User: The target is 1,4-alpha-glucan branching enzyme from Nocardia, possibly a single domain of it.

Target sequence: MPDPEPADGYRVTTEPSVIRSWAEHRGARPAVASDPGRPDGPEPLRINFPGYREDGLREVSWDEWFRLFDERELAFVFQEQTAEGGPSSFYRLDARPAEP

Starting nanobody, numbered sequentially: EVQLQASGGGLVQAGGSLRLSCAASGRYFSKYDMAWFRQAPGKEREFVTAIDGSGGYTSYTDSVKGRFTISRDNAKNTVYLEMNSLKPEDTAVYYCATTGPGGGAYLYYEGDYKYWGQGTQVTVSS

The predicted pose of the binder on its target:
């Protein structure tokens, strides 16, 4: 049974190549959500997975997604594998640490 | 529909400690992210901390790192905020919130939190 223990399986990255590879391995596309009722919020970044569509998603290029990601000083929290050993679609966006 | 009840606030001297609780209704608590936000008088509501549904990932705003700890007990449908080394700048109404069904991906973005508690006042005297 080659499955790793999933308890500490979350990873955090700011590297575009890692994020893009993770998403594309899962067939996912970069997107933004629509939030027109929020004057104090930006368009939230999303990853759009095949077979599921969140209403209000607009797919964008990776260049635009990473420009916004970097501009907003975000970090990408993700999981490689589920507890069952298959590819995980779990991700979150968090604030980048202000300093090391 | 999710209902949240925050409690545990009060008056404490600087350097003191408090523990806030947020009790949630509903059977699917462990599926949803939970967060604490705070609002001081005359200021915008700001993110304090969040925890994902499993409890495996936590996030903290920089000003509370090392002093505050978020945790969850999914058997009790409750989230806790342990606040230590409190400062007058921590004075605020503290709100708990959850993403609920259809939740977003941002841990700190209040727009992704659909259900909010009434808040509990924390006052830290110098």

Expert: All structures and binding outcomes here are computed predictions, not measurements.

User: What do Y57F and Y106R do to the starting nanobody?

Expert: Together they are predicted to weaken binding greatly, with no reliable pose. In the starting design, Y57 in CDR2 rests on the target's Y10 and V77 and hydrogen-bonds to its D94. Y106 in CDR3 lies against the target's P44, L45, L74 and L93 and hydrogen-bonds to the L45 backbone. Phenylalanine lacks the hydroxyl, and arginine brings charge to a hydrophobic patch, so either could be responsible.

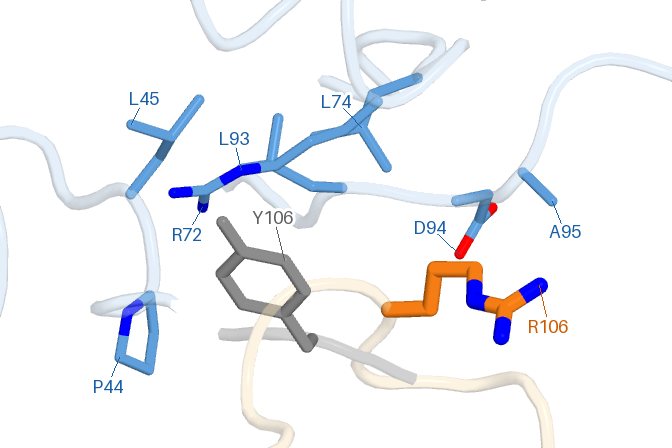
Y106R near the target's P44, L45, L74 and L93, with the old side chain gray, the new one orange and target residues blue. Throughout, dashed lines are the polar contacts of just the one model drawn; the discussion ignores those that don't recur across predictions.

User: And Y106F alone?

Expert: A large destabilization of the complex is predicted, and the placement becomes uncertain. The ring survives but the hydroxyl goes, suggesting that the hydrogen bond to the target's L45 backbone matters.

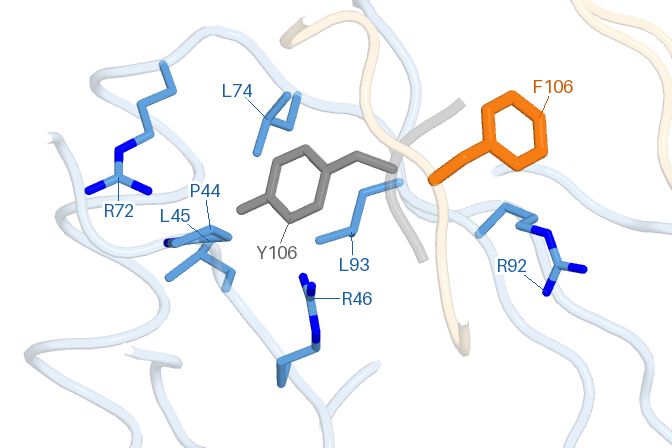
Y106F beside the target's P44, L45, L74 and L93.

User: What about D33L?

Expert: It is predicted to strengthen binding, and becomes the running best. D33 in CDR1 forms a salt bridge with the target's R92, which leucine only grazes, while the binder's Y57 gains contact with the target's V12. The salt bridge may not repay the cost of stripping water from aspartate, though the contacts alone don't explain the gain.

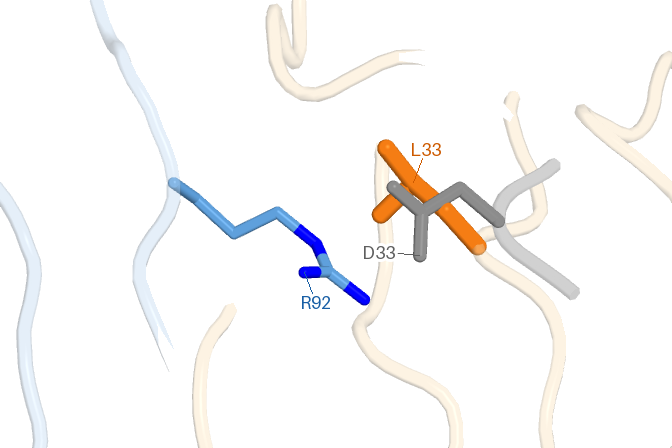
D33L next to the target's R92.

User: How does adding G56S and A105V go?

Expert: This pair is predicted to weaken binding sharply, leaving no dependable pose. G56 in CDR2 brushes the target's P6 and Y10. A105 in CDR3 sits against the target's Y91 and forms a backbone hydrogen bond with its L93. Serine might restrict the loop, or valine might crowd its neighbors, but this variant cannot separate the two.

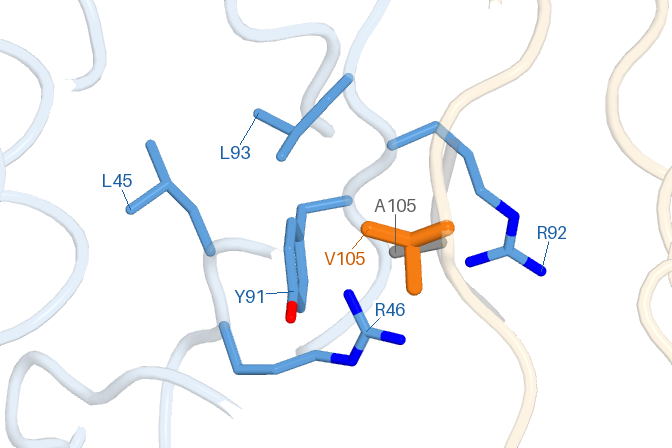
A105V among the target's R46, Y91, R92 and L93.

User: What happens with S59Y and Y106E?

Expert: They are predicted to destabilize the complex severely, and no clear pose emerges. S59 in CDR2 hydrogen-bonds to the target's D94, and tyrosine may be too long to do likewise. Glutamate at 106 also replaces a ring with a charge beside the target's leucines.

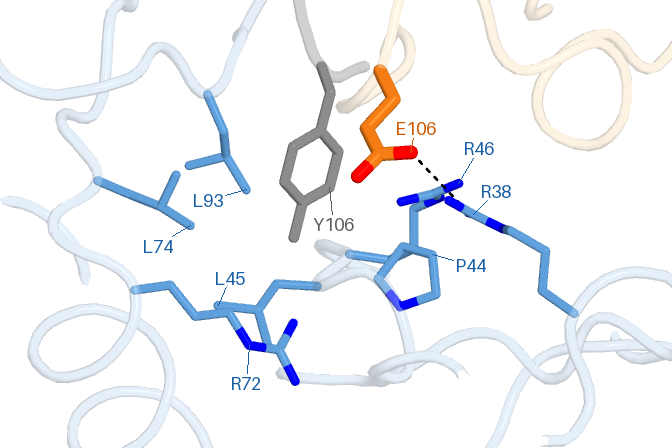
Y106E near the target's P44, L45, L74 and L93.

User: And Y57R?

Expert: Binding is predicted to weaken greatly, without a trustworthy pose. Arginine could in principle pair with the target's D94, but it probably cannot replace tyrosine's fit against the target's Y10, V12 and V77.

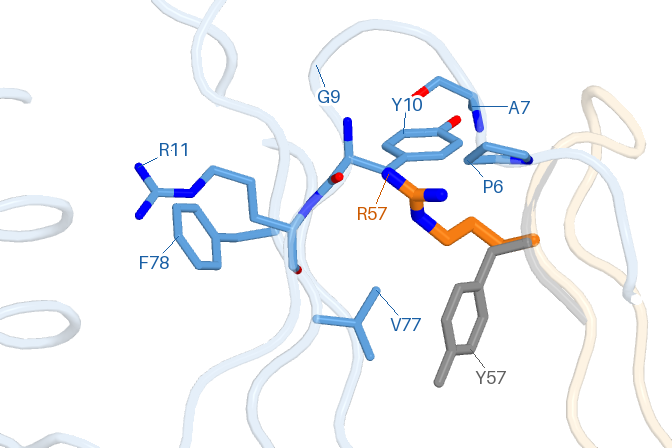
Y57R laid onto the earlier design's pose, near the target's Y10 and V77.

User: What does D112Y do?

Expert: It is predicted to destabilize the complex strongly, leaving the pose unresolved. D112 in CDR3 forms a salt bridge with the target's R46, which neutral tyrosine cannot make. A small acidic side chain seems to suit these surroundings.

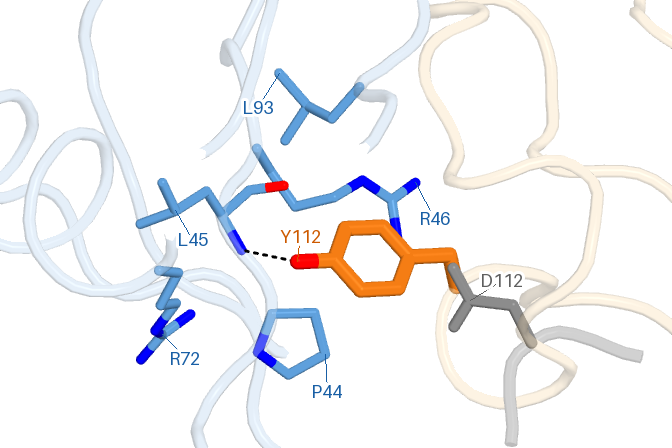
D112Y near the target's R46 and R72.

User: How about S59V?

Expert: Much weaker binding is predicted, with no settled pose. Valine is small but has no hydroxyl to offer the target's D94, so the lost hydrogen bond is a likely cause.

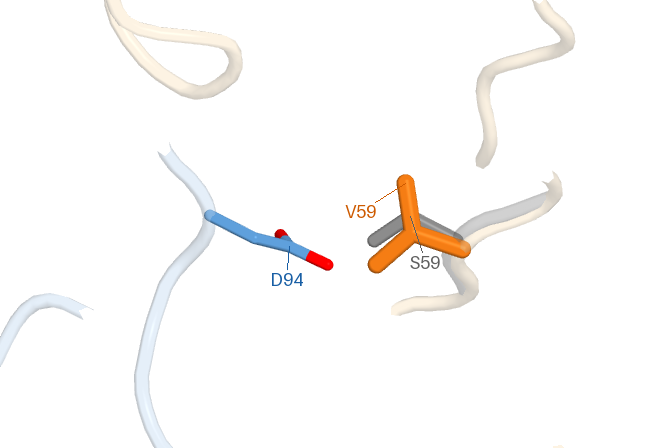
S59V laid onto the earlier design's pose, beside the target's D94.

User: What comes of L107T with D112W?

Expert: The complex is predicted to be far less stable, and its arrangement is uncertain. L107 in CDR3 lies across the target's R92 and D94 and makes a backbone hydrogen bond with its L93. Threonine offers less packing surface, while tryptophan removes the charge at 112, so the effect cannot be assigned to either.

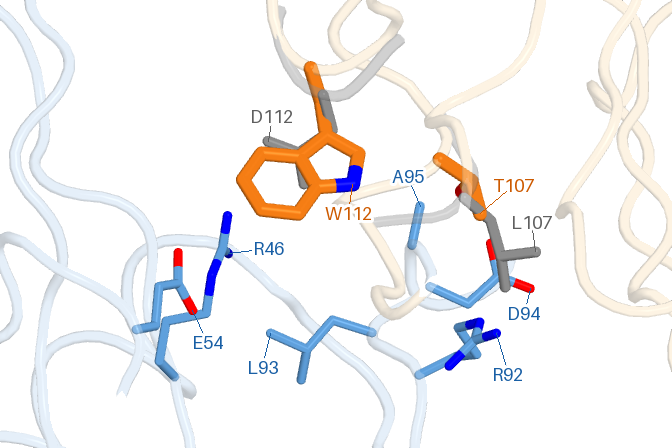
D112W and L107T laid onto the earlier design's pose, with the target's R46, R92, L93 and D94.

User: And Y57K with Y106I?

Expert: These are predicted to weaken binding drastically, with no credible pose. Lysine gives up the ring that covers the target's Y10, V12 and V77. Isoleucine stays hydrophobic, but its side chain cannot hydrogen-bond to the target's L45 backbone.

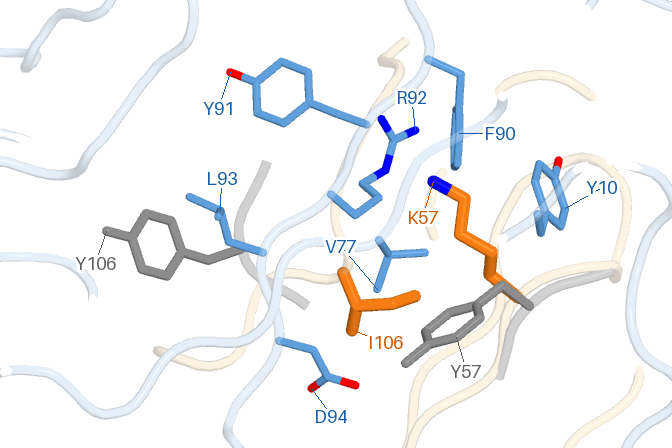
Y106I and Y57K laid onto the earlier design's pose, with the target's Y10, V77, L93 and D94.

User: What about T58W and A105E?

Expert: The prediction is a strongly destabilized complex with no reliable pose. T58 in CDR2 has no lasting contact with the target. Glutamate at 105 may bury a charge beside the target's Y91, close to the backbone pairing with its L93, though tryptophan could also contribute.

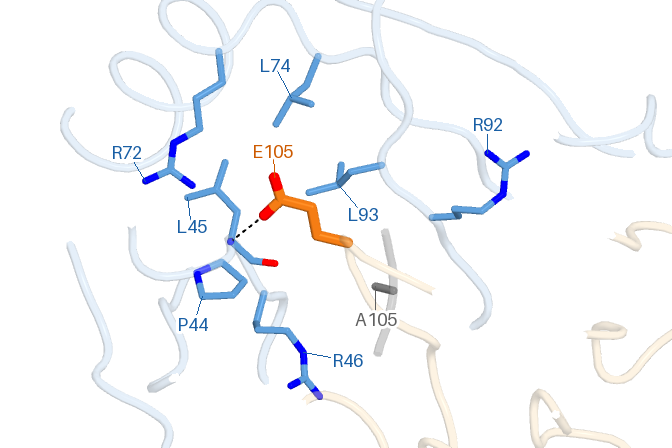
A105E near the target's R46, R92 and L93.

User: And T58W with A105V?

Expert: This combination is predicted to stabilize the complex and becomes the running best, carrying D33L along. V105 keeps the backbone hydrogen bond and now nestles against the target's R46, Y91, R92 and L93, while W58 just reaches the target's P4. The binder's L33, D52 and Y106 gain packing on the target's R92, Y10 and R38, respectively, and its D112 loses the salt bridge with the target's R46.

Valine plausibly fills space that alanine leaves open, and it clearly outdoes glutamate in the same background. Neither substitution is tested alone, however, so the credit belongs to the pair. The earlier result with G56S could reflect either that serine or the absence of W58.

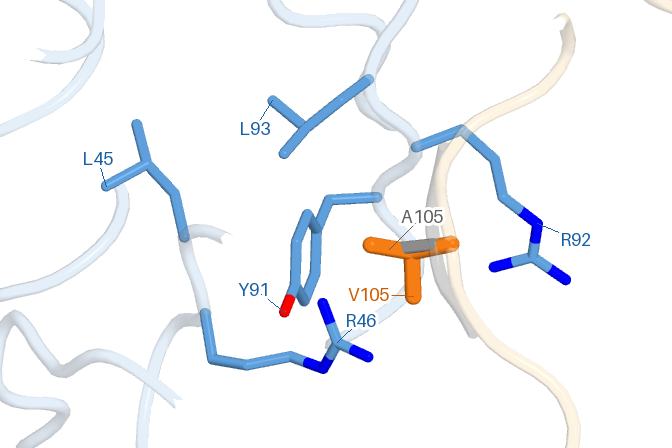
A105V against the target's R46, Y91, R92 and L93.

User: From there, what do W58T and Y108E do?

Expert: They are predicted to weaken binding greatly, and the pose is unclear. Y108 in CDR3 rests on the target's L74, D94 and A95, so glutamate would lose that packing and might repel D94. The reversion at 58 also removes the light touch on the target's P4, and its share is unknown.

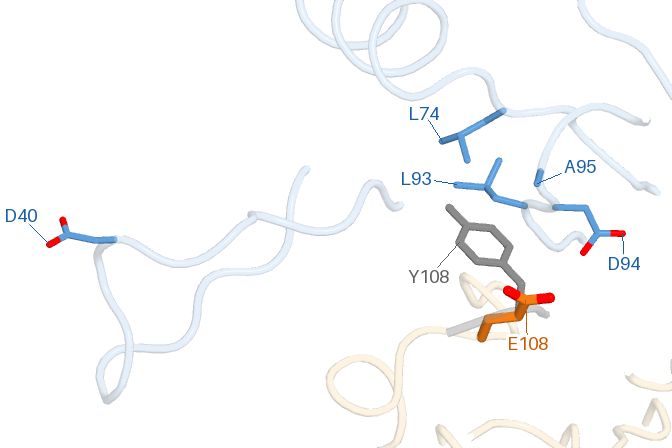
Y108E near the target's L74, D94 and A95.

User: How do L33Y and Y109I fare?

Expert: A major loss of complex stability is predicted, with no dependable placement. The binder's L33 sits against the target's R92, where tyrosine may be too bulky. Y109 in CDR3 now lies on the target's R38 and P39, which may suit a flat ring better than branched isoleucine.

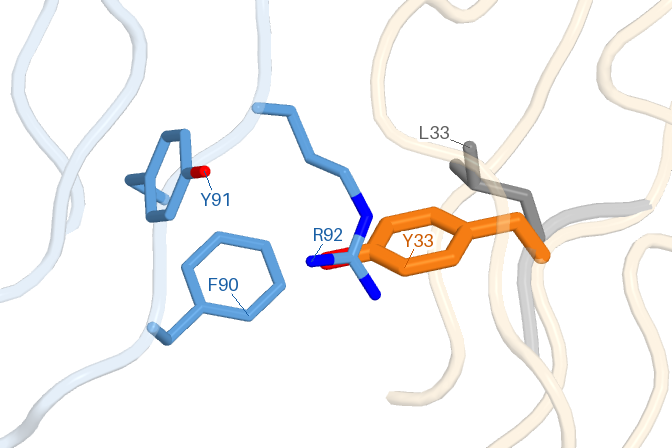
L33Y laid onto the earlier design's pose, near the target's F90, Y91 and R92.

User: What does Y106F do in this background?

Expert: Again it is predicted to weaken binding sharply, leaving the pose in doubt. Y106 here contacts the target's R38, P44, L74 and L93 and still hydrogen-bonds to the L45 backbone. The same result in two backgrounds reinforces the case for its hydroxyl.

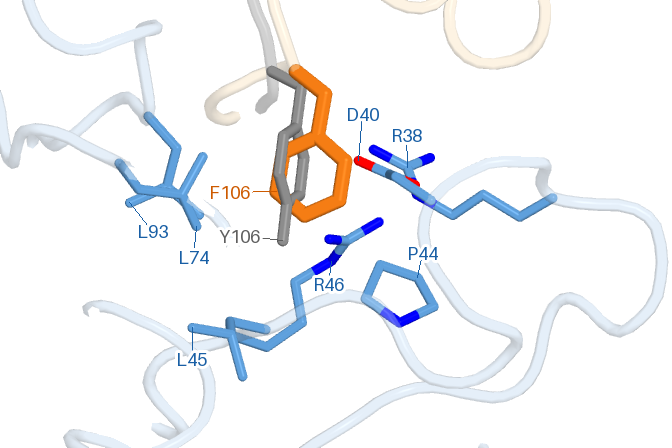
Y106F laid onto the earlier design's pose, among the target's R38, P44, L45, L74 and L93.

User: And V105W with L107Y?

Expert: They are predicted to destabilize the complex heavily, with no convincing pose. Both binder positions form backbone hydrogen bonds with the target's L93, and large rings could push the backbones apart. Either substitution might be enough.

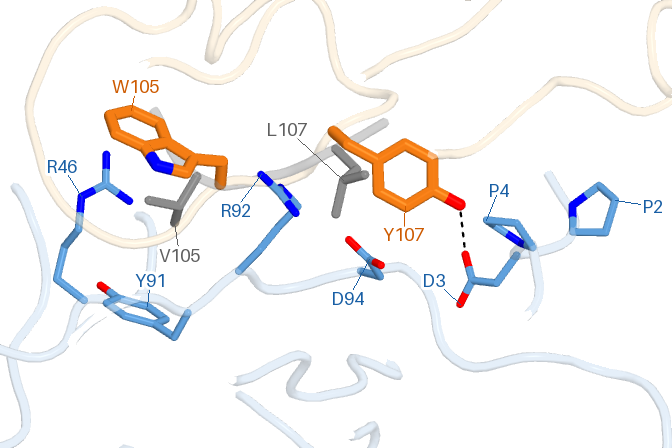
V105W and L107Y near the target's R46, Y91, R92 and D94.

User: Which design is best overall, and what does this target want?

Expert: The best carries D33L, T58W and A105V. It is predicted to bind much more strongly than the starting nanobody, with a confidently modelled interface.

Its sequence: EVQLQASGGGLVQAGGSLRLSCAASGRYFSKYLMAWFRQAPGKEREFVTAIDGSGGYWSYTDSVKGRFTISRDNAKNTVYLEMNSLKPEDTAVYYCATTGPGGGVYLYYEGDYKYWGQGTQVTVSS

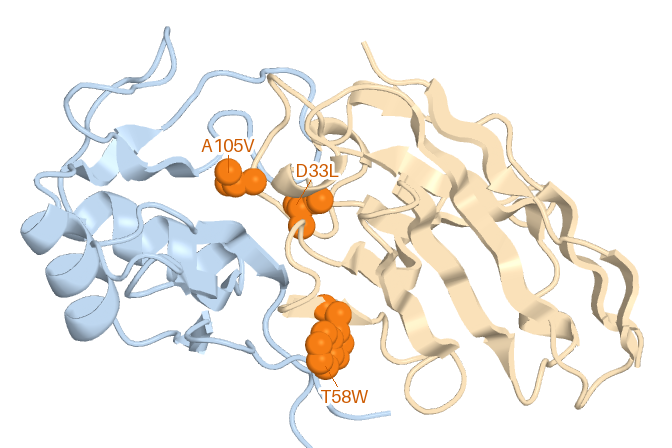
The whole final complex, with the target pale blue, the binder pale orange and side chains that differ from the start as orange spheres.

The predictions favor a CDR3 that pairs its backbone with the target's L93 through moderately sized hydrophobic residues, V105 and L107. Between them, position 106 calls for tyrosine, whose ring covers a hydrophobic patch and whose hydroxyl appears to anchor it to the target's L45 backbone. The binder's Y108 and Y109 extend the packing. Position 112 favors aspartate, which ends up paired with the target's R38, despite lying near its like-charged D35.

In CDR2, the predictions favor Y57 for packing and for hydrogen bonding to the target's D94, and S59 for another bond to that residue. The binder's D52 and S54 hydrogen-bond to the target's Y10, though neither is varied. Leucine is preferred to aspartate at 33, and W58 is supported only together with V105.

The clearest things to avoid are removing the hydroxyl at 59 or 106, arginine at 57, glutamate at 105 and tyrosine at 112. Large rings at 33, 105 or 107 and an acid at 108 also look unfavorable, but that evidence comes only from paired substitutions.